Engineering a nanobody against an Rrf2 family protein

The target is an Rrf2 family protein from the Terrabacteria group: MKYSTKLSDALHILAFLSMGAGQRITSAKIAESVKTNPAYIRQLMAALKSAGIITSSQGQANAELTRQPGEITVLDVYRAIEGNKPLLHWDIDTNPECGVGIYVQLSIADFYQEIQRAAEQKMQTITLQDIIDRYGKKLDELEQKSK

The starting nanobody, numbered sequentially along its chain, is: EVQLVESGGGLVQAGGSLRLFCAASGFPFNLYIFAWLRQAPGKRREWVADIGWFGYATYADSVKDRFTISRDNAKNTVSLQMNSLKPEDTAIYFCARARKLPPPREALVNDPDTYWGQGTQVTVSS

Backbone model:
Amino acid sequence: MKYSTKLSDALHILAFLSMGAGQRITSAKIAESVKTNPAYIRQLMAALKSAGIITSSQGQANAELTRQPGEITVLDVYRAIEGNKPLLHWDIDTNPECGVGIYVQLSIADFYQEIQRAAEQKMQTITLQDIIDRYGKKLDELEQKSK
Amino acid sequence: EVQLVESGGGLVQAGGSLRLFCAASGFPFNLYIFAWLRQAPGKRREWVADIGWFGYATYADSVKDRFTISRDNAKNTVSLQMNSLKPEDTAIYFCARARKLPPPREALVNDPDTYWGQGTQVTVSS
């Protein structure tokens, strides 16, 4: 299984927009920071816009958050980027004529749903403001070592 | 130790030009946003220009089209090219390091996370 980085990349975009208010932060510049291509960043921004998390006008280098960073949860961003896709996937292509295999996959699916539910509960408690605040604390640690 | 050291100030006649430099050390330069602010005698410190992580610059209306801020991540320097100087540009100019750009930019003055240099005097005579 390959873990998606879309959520991390989307939170990266939102942190830049929040902390650099009034700056023209283009998809090309964000792509440099994430080490990816601008088309992918535009795709993520389009998903964030469709979910109502950001706005932009004609001219596109003016994206803004639609609400305060403390009002944007990690779950909001996860839903915007992944939709209904779970974090973990079970194998639905097992042999249907193997009764043990079917019930093993049903059992795995039950626990994957429990894990998904717990993850979503945690995502709902973490906001973009929490991420920005933690970034500030990491800079505090860096600056204390400079003293 | 975090240090911001301004240089390039001086006396210049109206219409002239100066280039200010800010040498930064003691921290990872590319993690921060930089600004120039100025303080005229008897006045509050005011925002002049700022430059973000990616080199986008914004300017106060009073200096737009006359001043240019730039950053050199390789040399850890910020500069302010000041053209068409006017007597009202007379002030102590401060380099500032910031973690974010608040709205409005004047809020940088009161942000405890803002780090300031000692300043360099610019005097524009008529």

All structures and binding effects described here are computed rather than measured.

The first trial is N30S/K100Q, and its predicted outcome against the starting sequence is a wash. Binder position 30, in CDR1, makes no lasting contact either way. In CDR3, Gln100 rests against target Met19 as Lys100 does, suggesting that this contact needs no positive charge. Only swaps that improve the prediction enter the parent sequence, on which each trial builds.

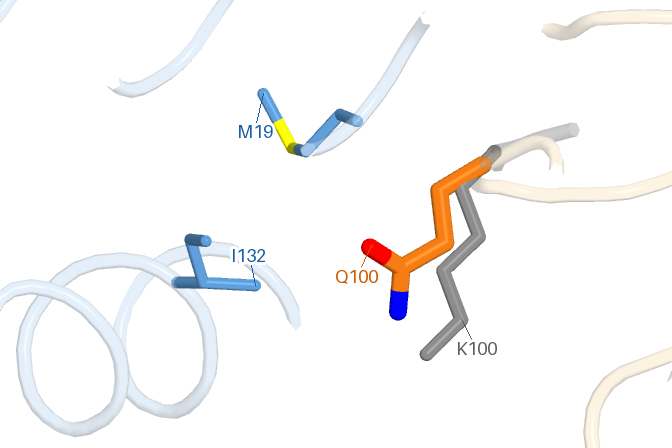
K100Q beside target Met19 and Ile132, with the old side chain gray, the new one orange and target residues blue. Only one of the repeated predictions is pictured each time, with dashes for its possible hydrogen bonds; the text goes by what most predictions agree on, which may be fewer bonds.

Here Y32R/F54Y/R97K sharply lowers predicted binding. In the parent sequence, Tyr32 lies against target Leu139 and hydrogen-bonds to target Glu143, which also forms a salt bridge with binder Arg97. Binder Phe54 meets target Phe16, Ile25, Lys29 and Ser33. The variant cannot be placed reliably, so its own contacts are unknown.

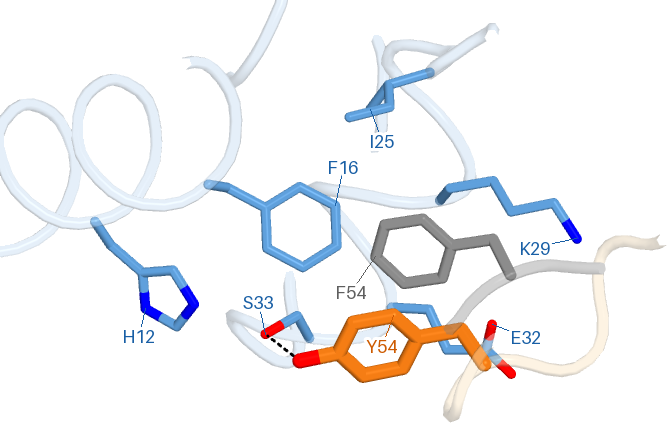
F54Y with target His12, Phe16, Ile25, Lys29, Glu32 and Ser33.

The verdict on Y32Q/L101W is greatly reduced predicted binding. Binder Leu101 makes a backbone hydrogen bond with target Met19 and leans on target Gln23. No dependable complex emerges; tryptophan may crowd this spot, or the missing Tyr32 ring may matter.

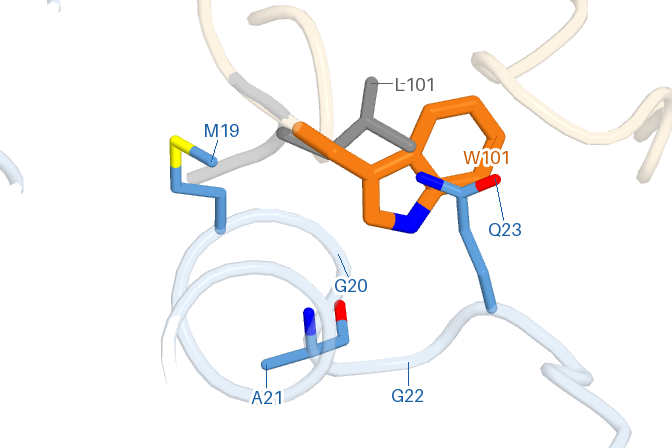
L101W with target Met19 through Gln23.

For P28S/L101I, the computed outcome is about even. Binder Pro28 sits against target Leu142, which serine only grazes. Ile101 merely brushes target Met19, Ala21 and Gln23. Binder Arg99 also loses its salt bridge to target Glu143, and binder Arg105 its hydrogen bond to Ala21. The contacts do not explain why this costs so little.

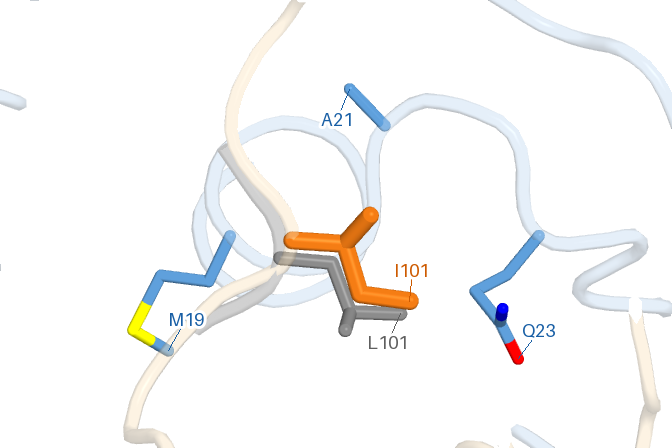
L101I with target Met19, Ala21 and Gln23.

The pair F54Y/T58A lowers predicted binding. Tyrosine adds a hydroxyl to the CDR2 ring beside target Phe16 and Ile25, while alanine shortens a threonine that only skims target Gly22 and Gln23. Burying a hydroxyl among nonpolar groups could be costly, but the variant's placement is uncertain and neither swap is isolated.

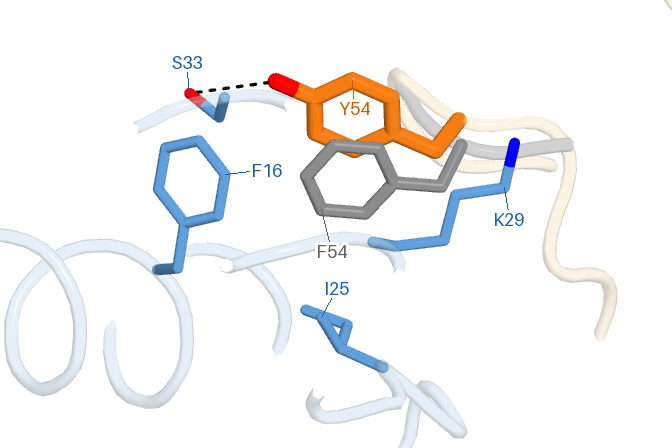
F54Y with target Phe16, Ile25, Lys29 and Ser33.

The prediction for N30D/K100P/N110D is much weaker binding. Of the replaced binder residues, only Lys100 steadily touches the target, at Met19. No reliable arrangement is found. Proline restricts the backbone and might disturb the neighboring Leu101 hydrogen bond, although the added negative charges could also contribute.

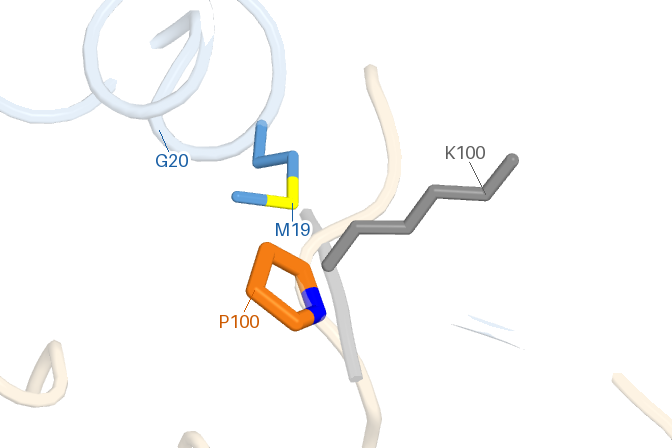
K100P with target Met19 and Gly20.

The modelled outcome for Y32N/R99E is a large loss. Binder Arg99 forms salt bridges with target Asp140 and Glu143, hydrogen-bonds to the target Gly136 backbone and, like Tyr32, contacts target Leu139. The new contacts are unresolved, but glutamate probably repels this acidic helix, and asparagine offers less surface than tyrosine.

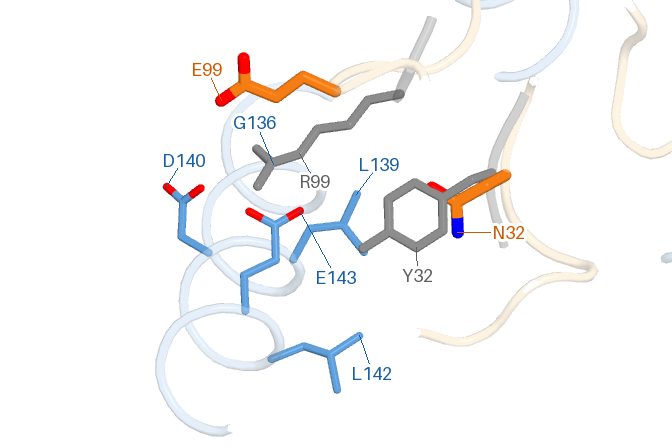
R99E and Y32N overlaid on the parent pose, with target Gly136, Leu139, Asp140, Leu142 and Glu143.

Here K100V/D113Y strongly lowers computed binding. Binder Asp113 lies near the like charge of target Asp140, so replacing it could relieve repulsion, yet the variant finds no convincing fit. Tyrosine's bulk, or a branched valine beside target Met19, may outweigh any relief.

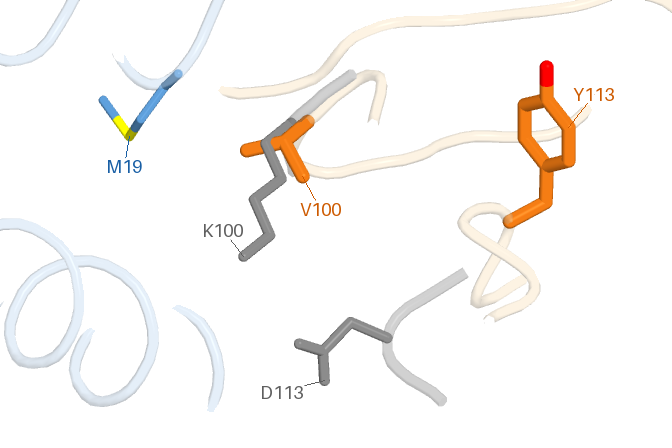
K100V and D113Y with target Met19.

The verdict on Y56D/R105N is essentially unchanged predicted binding. Binder Tyr56 lies along target Arg24, whereas Asp56 forms a salt bridge with it and touches target Ile25. The nanobody shifts, and its Asp50 trades a hydrogen bond to target Gln23 for a salt bridge to Arg24. Asn105 lacks arginine's bond to target Ala21, so gains and losses may cancel.

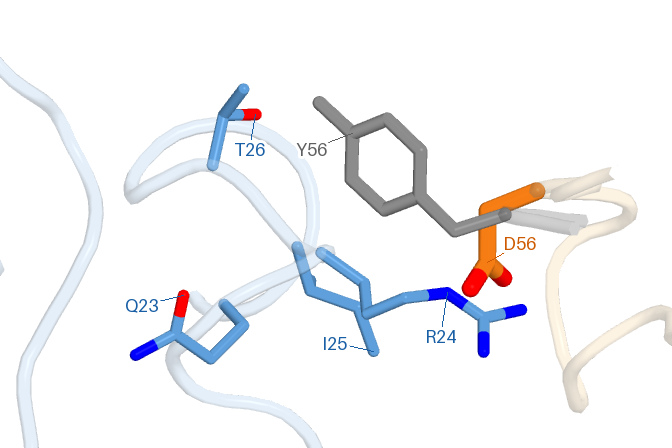
Y56D with target Gln23, Arg24, Ile25 and Thr26.

For A98V/K100P/N110D, the predicted result is a heavy loss. Binder Ala98 and Asn110 have no persistent target contacts, and the variant's position is uncertain. Proline again replaces the lysine beside target Met19, but it again comes with N110D, so their effects cannot be separated.

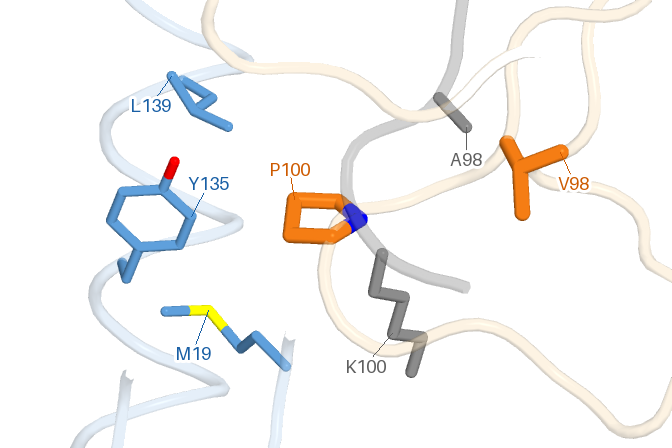
K100P and A98V with target Met19, Tyr135 and Leu139.

The combination W53F/T58D/K100Y greatly lowers modelled binding. Binder Trp53 covers target Phe16, Met19 and Gly20, and a smaller ring may cover them less well. With no trustworthy complex, the new charge near target Gly22 and the tyrosine near Met19 remain possible causes too.

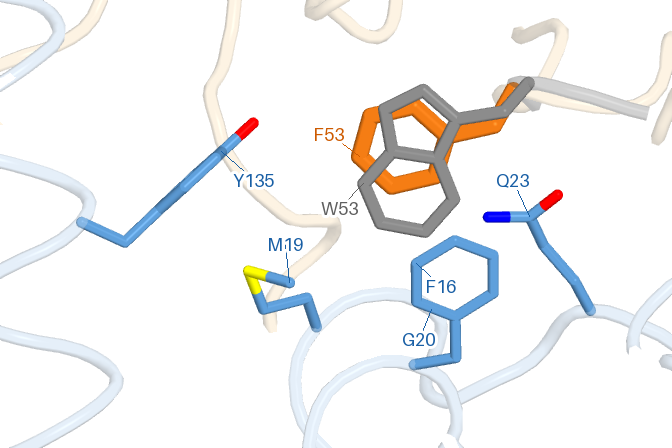
W53F with target Phe16, Met19, Gly20, Gln23 and Tyr135.

The computed verdict on K100L/R105K is reduced binding. The swaps replace the binder side chains that meet target Met19 and the target Ala21 backbone. Lysine may not reproduce arginine's hydrogen-bond geometry, though the variant is placed too uncertainly to tell. The parent sequence is still the starting one.

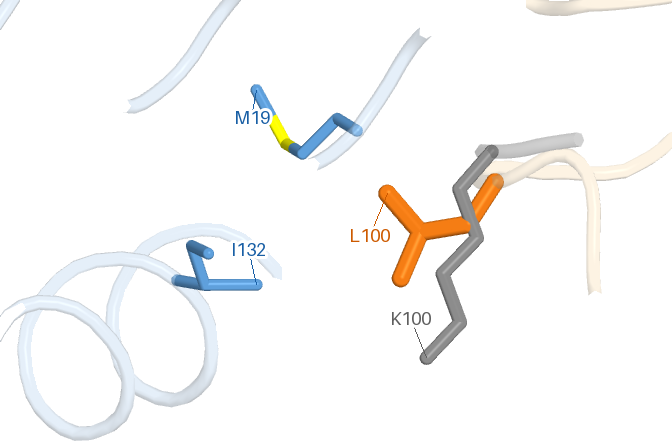
K100L with target Met19 and Ile132.

The predicted outcome for N30S/T58N is a gain. Ser30 makes no steady contact, but Asn58 hydrogen-bonds to the backbone of target Gly22, which threonine only brushes. An amide plausibly suits this loop, although T58N is never tested alone. Binder Ile33 and Trp53 gain contacts with target Gln23, and Trp53 reaches target Ile25. Meanwhile, binder Asp50 loses its bond to Gln23, and target Met19 loses its Lys100 contact and Leu101 backbone bond. Both swaps enter the parent sequence.

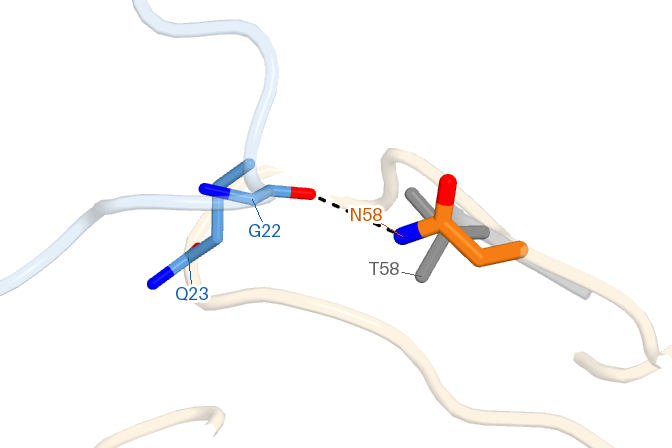
T58N with target Gly22 and Gln23.

Here I33H/A98V/P104N raises predicted binding. Binder Ile33 rests on target Gln23, whereas His33 hydrogen-bonds to the target Met19 backbone, which an isoleucine side chain cannot do. Binder Gly52 and Tyr56 take over from Trp53 in making backbone hydrogen bonds to Gln23, and Tyr32 regains contact with target Leu139. Positions 98 and 104 make no lasting contact but might shape CDR3, so the credit belongs to the set. All three swaps are carried forward.

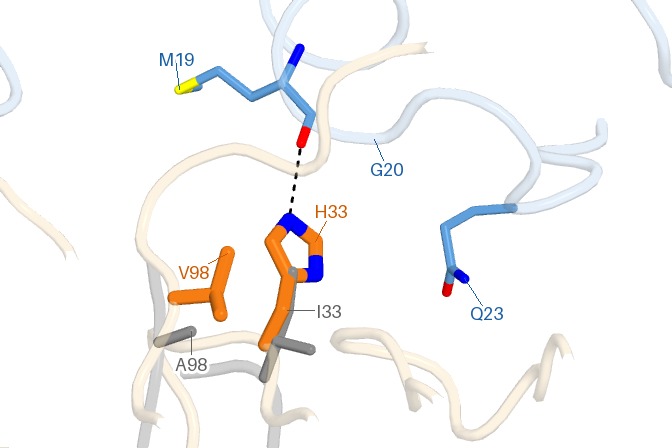
I33H and A98V with target Met19, Gly20 and Gln23.

The verdict on Y56I/N58Q is weaker predicted binding. Binder Gln58 preserves the hydrogen bond to target Gly22. Ile56 keeps the backbone bond to target Gln23 and touches target Ile25, but gives up tyrosine's packing and hydrogen bond with target Arg24. That may explain the decline, despite a new backbone bond from binder Leu31 to target Tyr135.

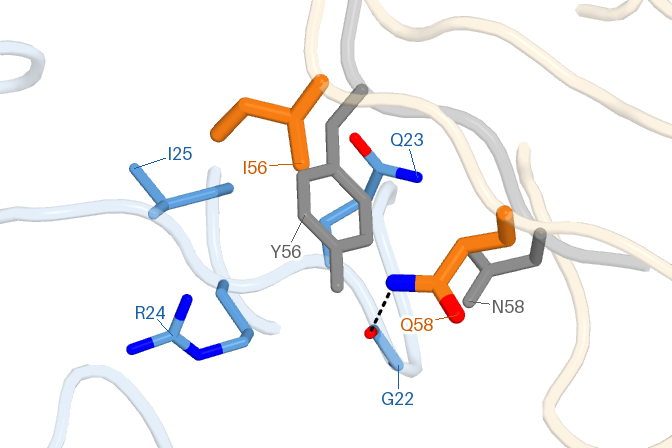
Y56I and N58Q with target Gly22 through Ile25.

Against the parent sequence, P28W/G52L/F54Y is a large computed loss. Binder Gly52 approaches target Gln23 closely enough for a backbone hydrogen bond and may leave no room for leucine. Tryptophan adds bulk near target Leu142, and the hydroxyl returns near target Phe16. No dependable structure distinguishes these explanations.

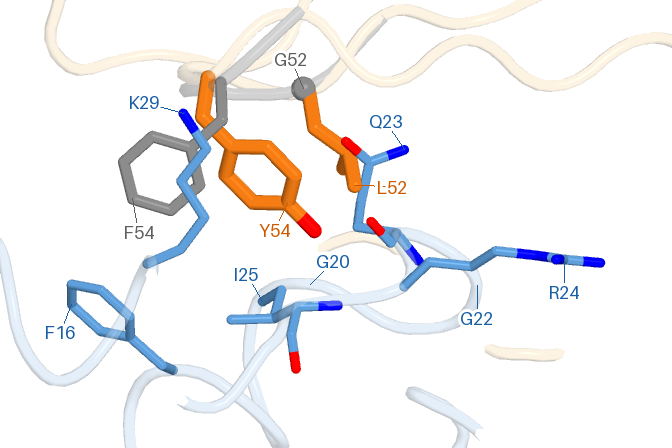
F54Y and G52L overlaid on the parent pose, with target Phe16, Gly20, Gly22 through Ile25, and Lys29.

Here L31F/Y56W/P103E steeply lowers predicted binding. Binder Phe31 meets target Leu139 and Leu142 more fully than leucine does. However, Trp56 lies against target Arg24 without tyrosine's hydrogen bond, and Glu103, while keeping proline's contact with target Ala21, brings negative charge near target Glu64. These polar penalties may outweigh the added packing.

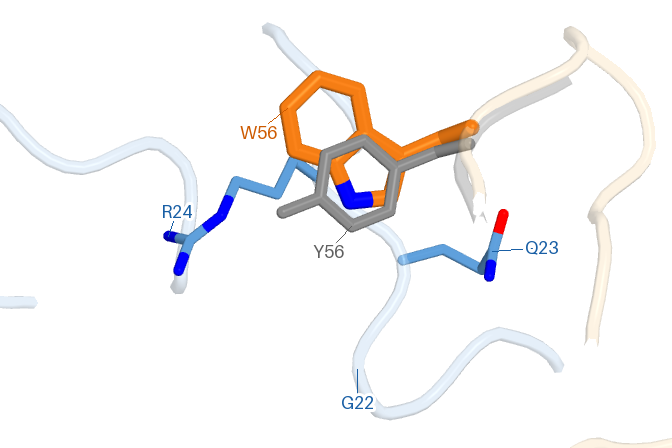
Y56W with target Gly22, Gln23 and Arg24.

The verdict on P28D/K100S is improved predicted binding. Binder Asp28 gives up proline's contact with target Leu142, while Ser100 stays against target Met19 as lysine does. The contacts offer no clear reason for the gain, though a small polar residue may sit more easily at position 100. Both swaps are kept.

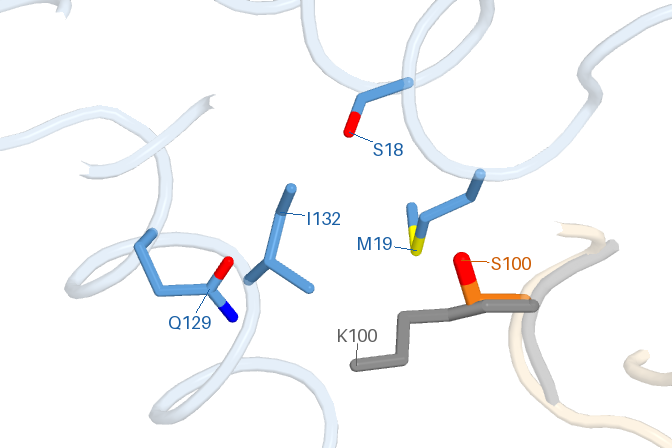
K100S with target Ser18, Met19, Gln129 and Ile132.

The best design carries P28D/N30S/I33H/T58N/A98V/K100S/P104N, has a confidently modelled interface and is predicted to bind far better than the start. Its sequence is: EVQLVESGGGLVQAGGSLRLFCAASGFDFSLYHFAWLRQAPGKRREWVADIGWFGYANYADSVKDRFTISRDNAKNTVSLQMNSLKPEDTAIYFCARVRSLPPNREALVNDPDTYWGQGTQVTVSS

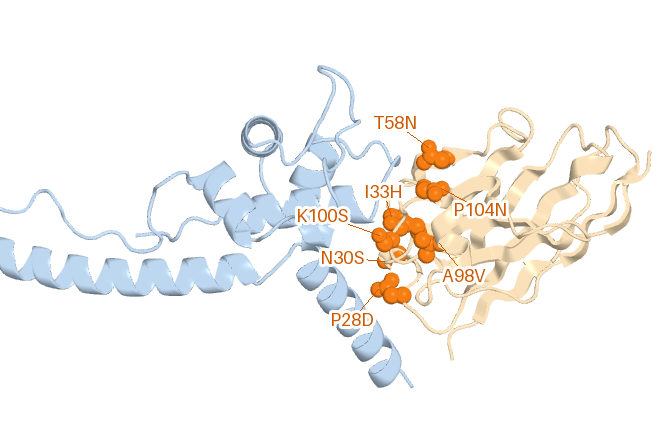
The final complex, with the target pale blue, the binder pale orange and side chains changed from the start as orange spheres.

Against this target, the predictions favor a binder that hydrogen-bonds along the stretch from Met19 to Gln23, largely to its backbone. Binder His33, Asp50, Asn58 and Arg105 supply polar side chains, while Gly52, Tyr56 and Leu101 use their own backbones. Beside them, the aromatic Trp53 and Phe54 cover the nonpolar patch around target Phe16, and Tyr56 lies along target Arg24. The acidic target helix is met by positive charge, with binder Arg97 at Glu143 and Arg99 at Asp140, and by the Tyr32 ring at Leu139. Binder position 100 accommodates polar side chains, with serine in the best design.

The predictions disfavor variants that replace binder Tyr32, reverse the charge at 99, shrink Trp53, enlarge Gly52 or add a hydroxyl at 54. The same holds for isoleucine or tryptophan at 56, glutamate at 103, and proline, valine, leucine or tyrosine at 100. Because every swap is tested alongside others, these preferences remain inferences from combinations.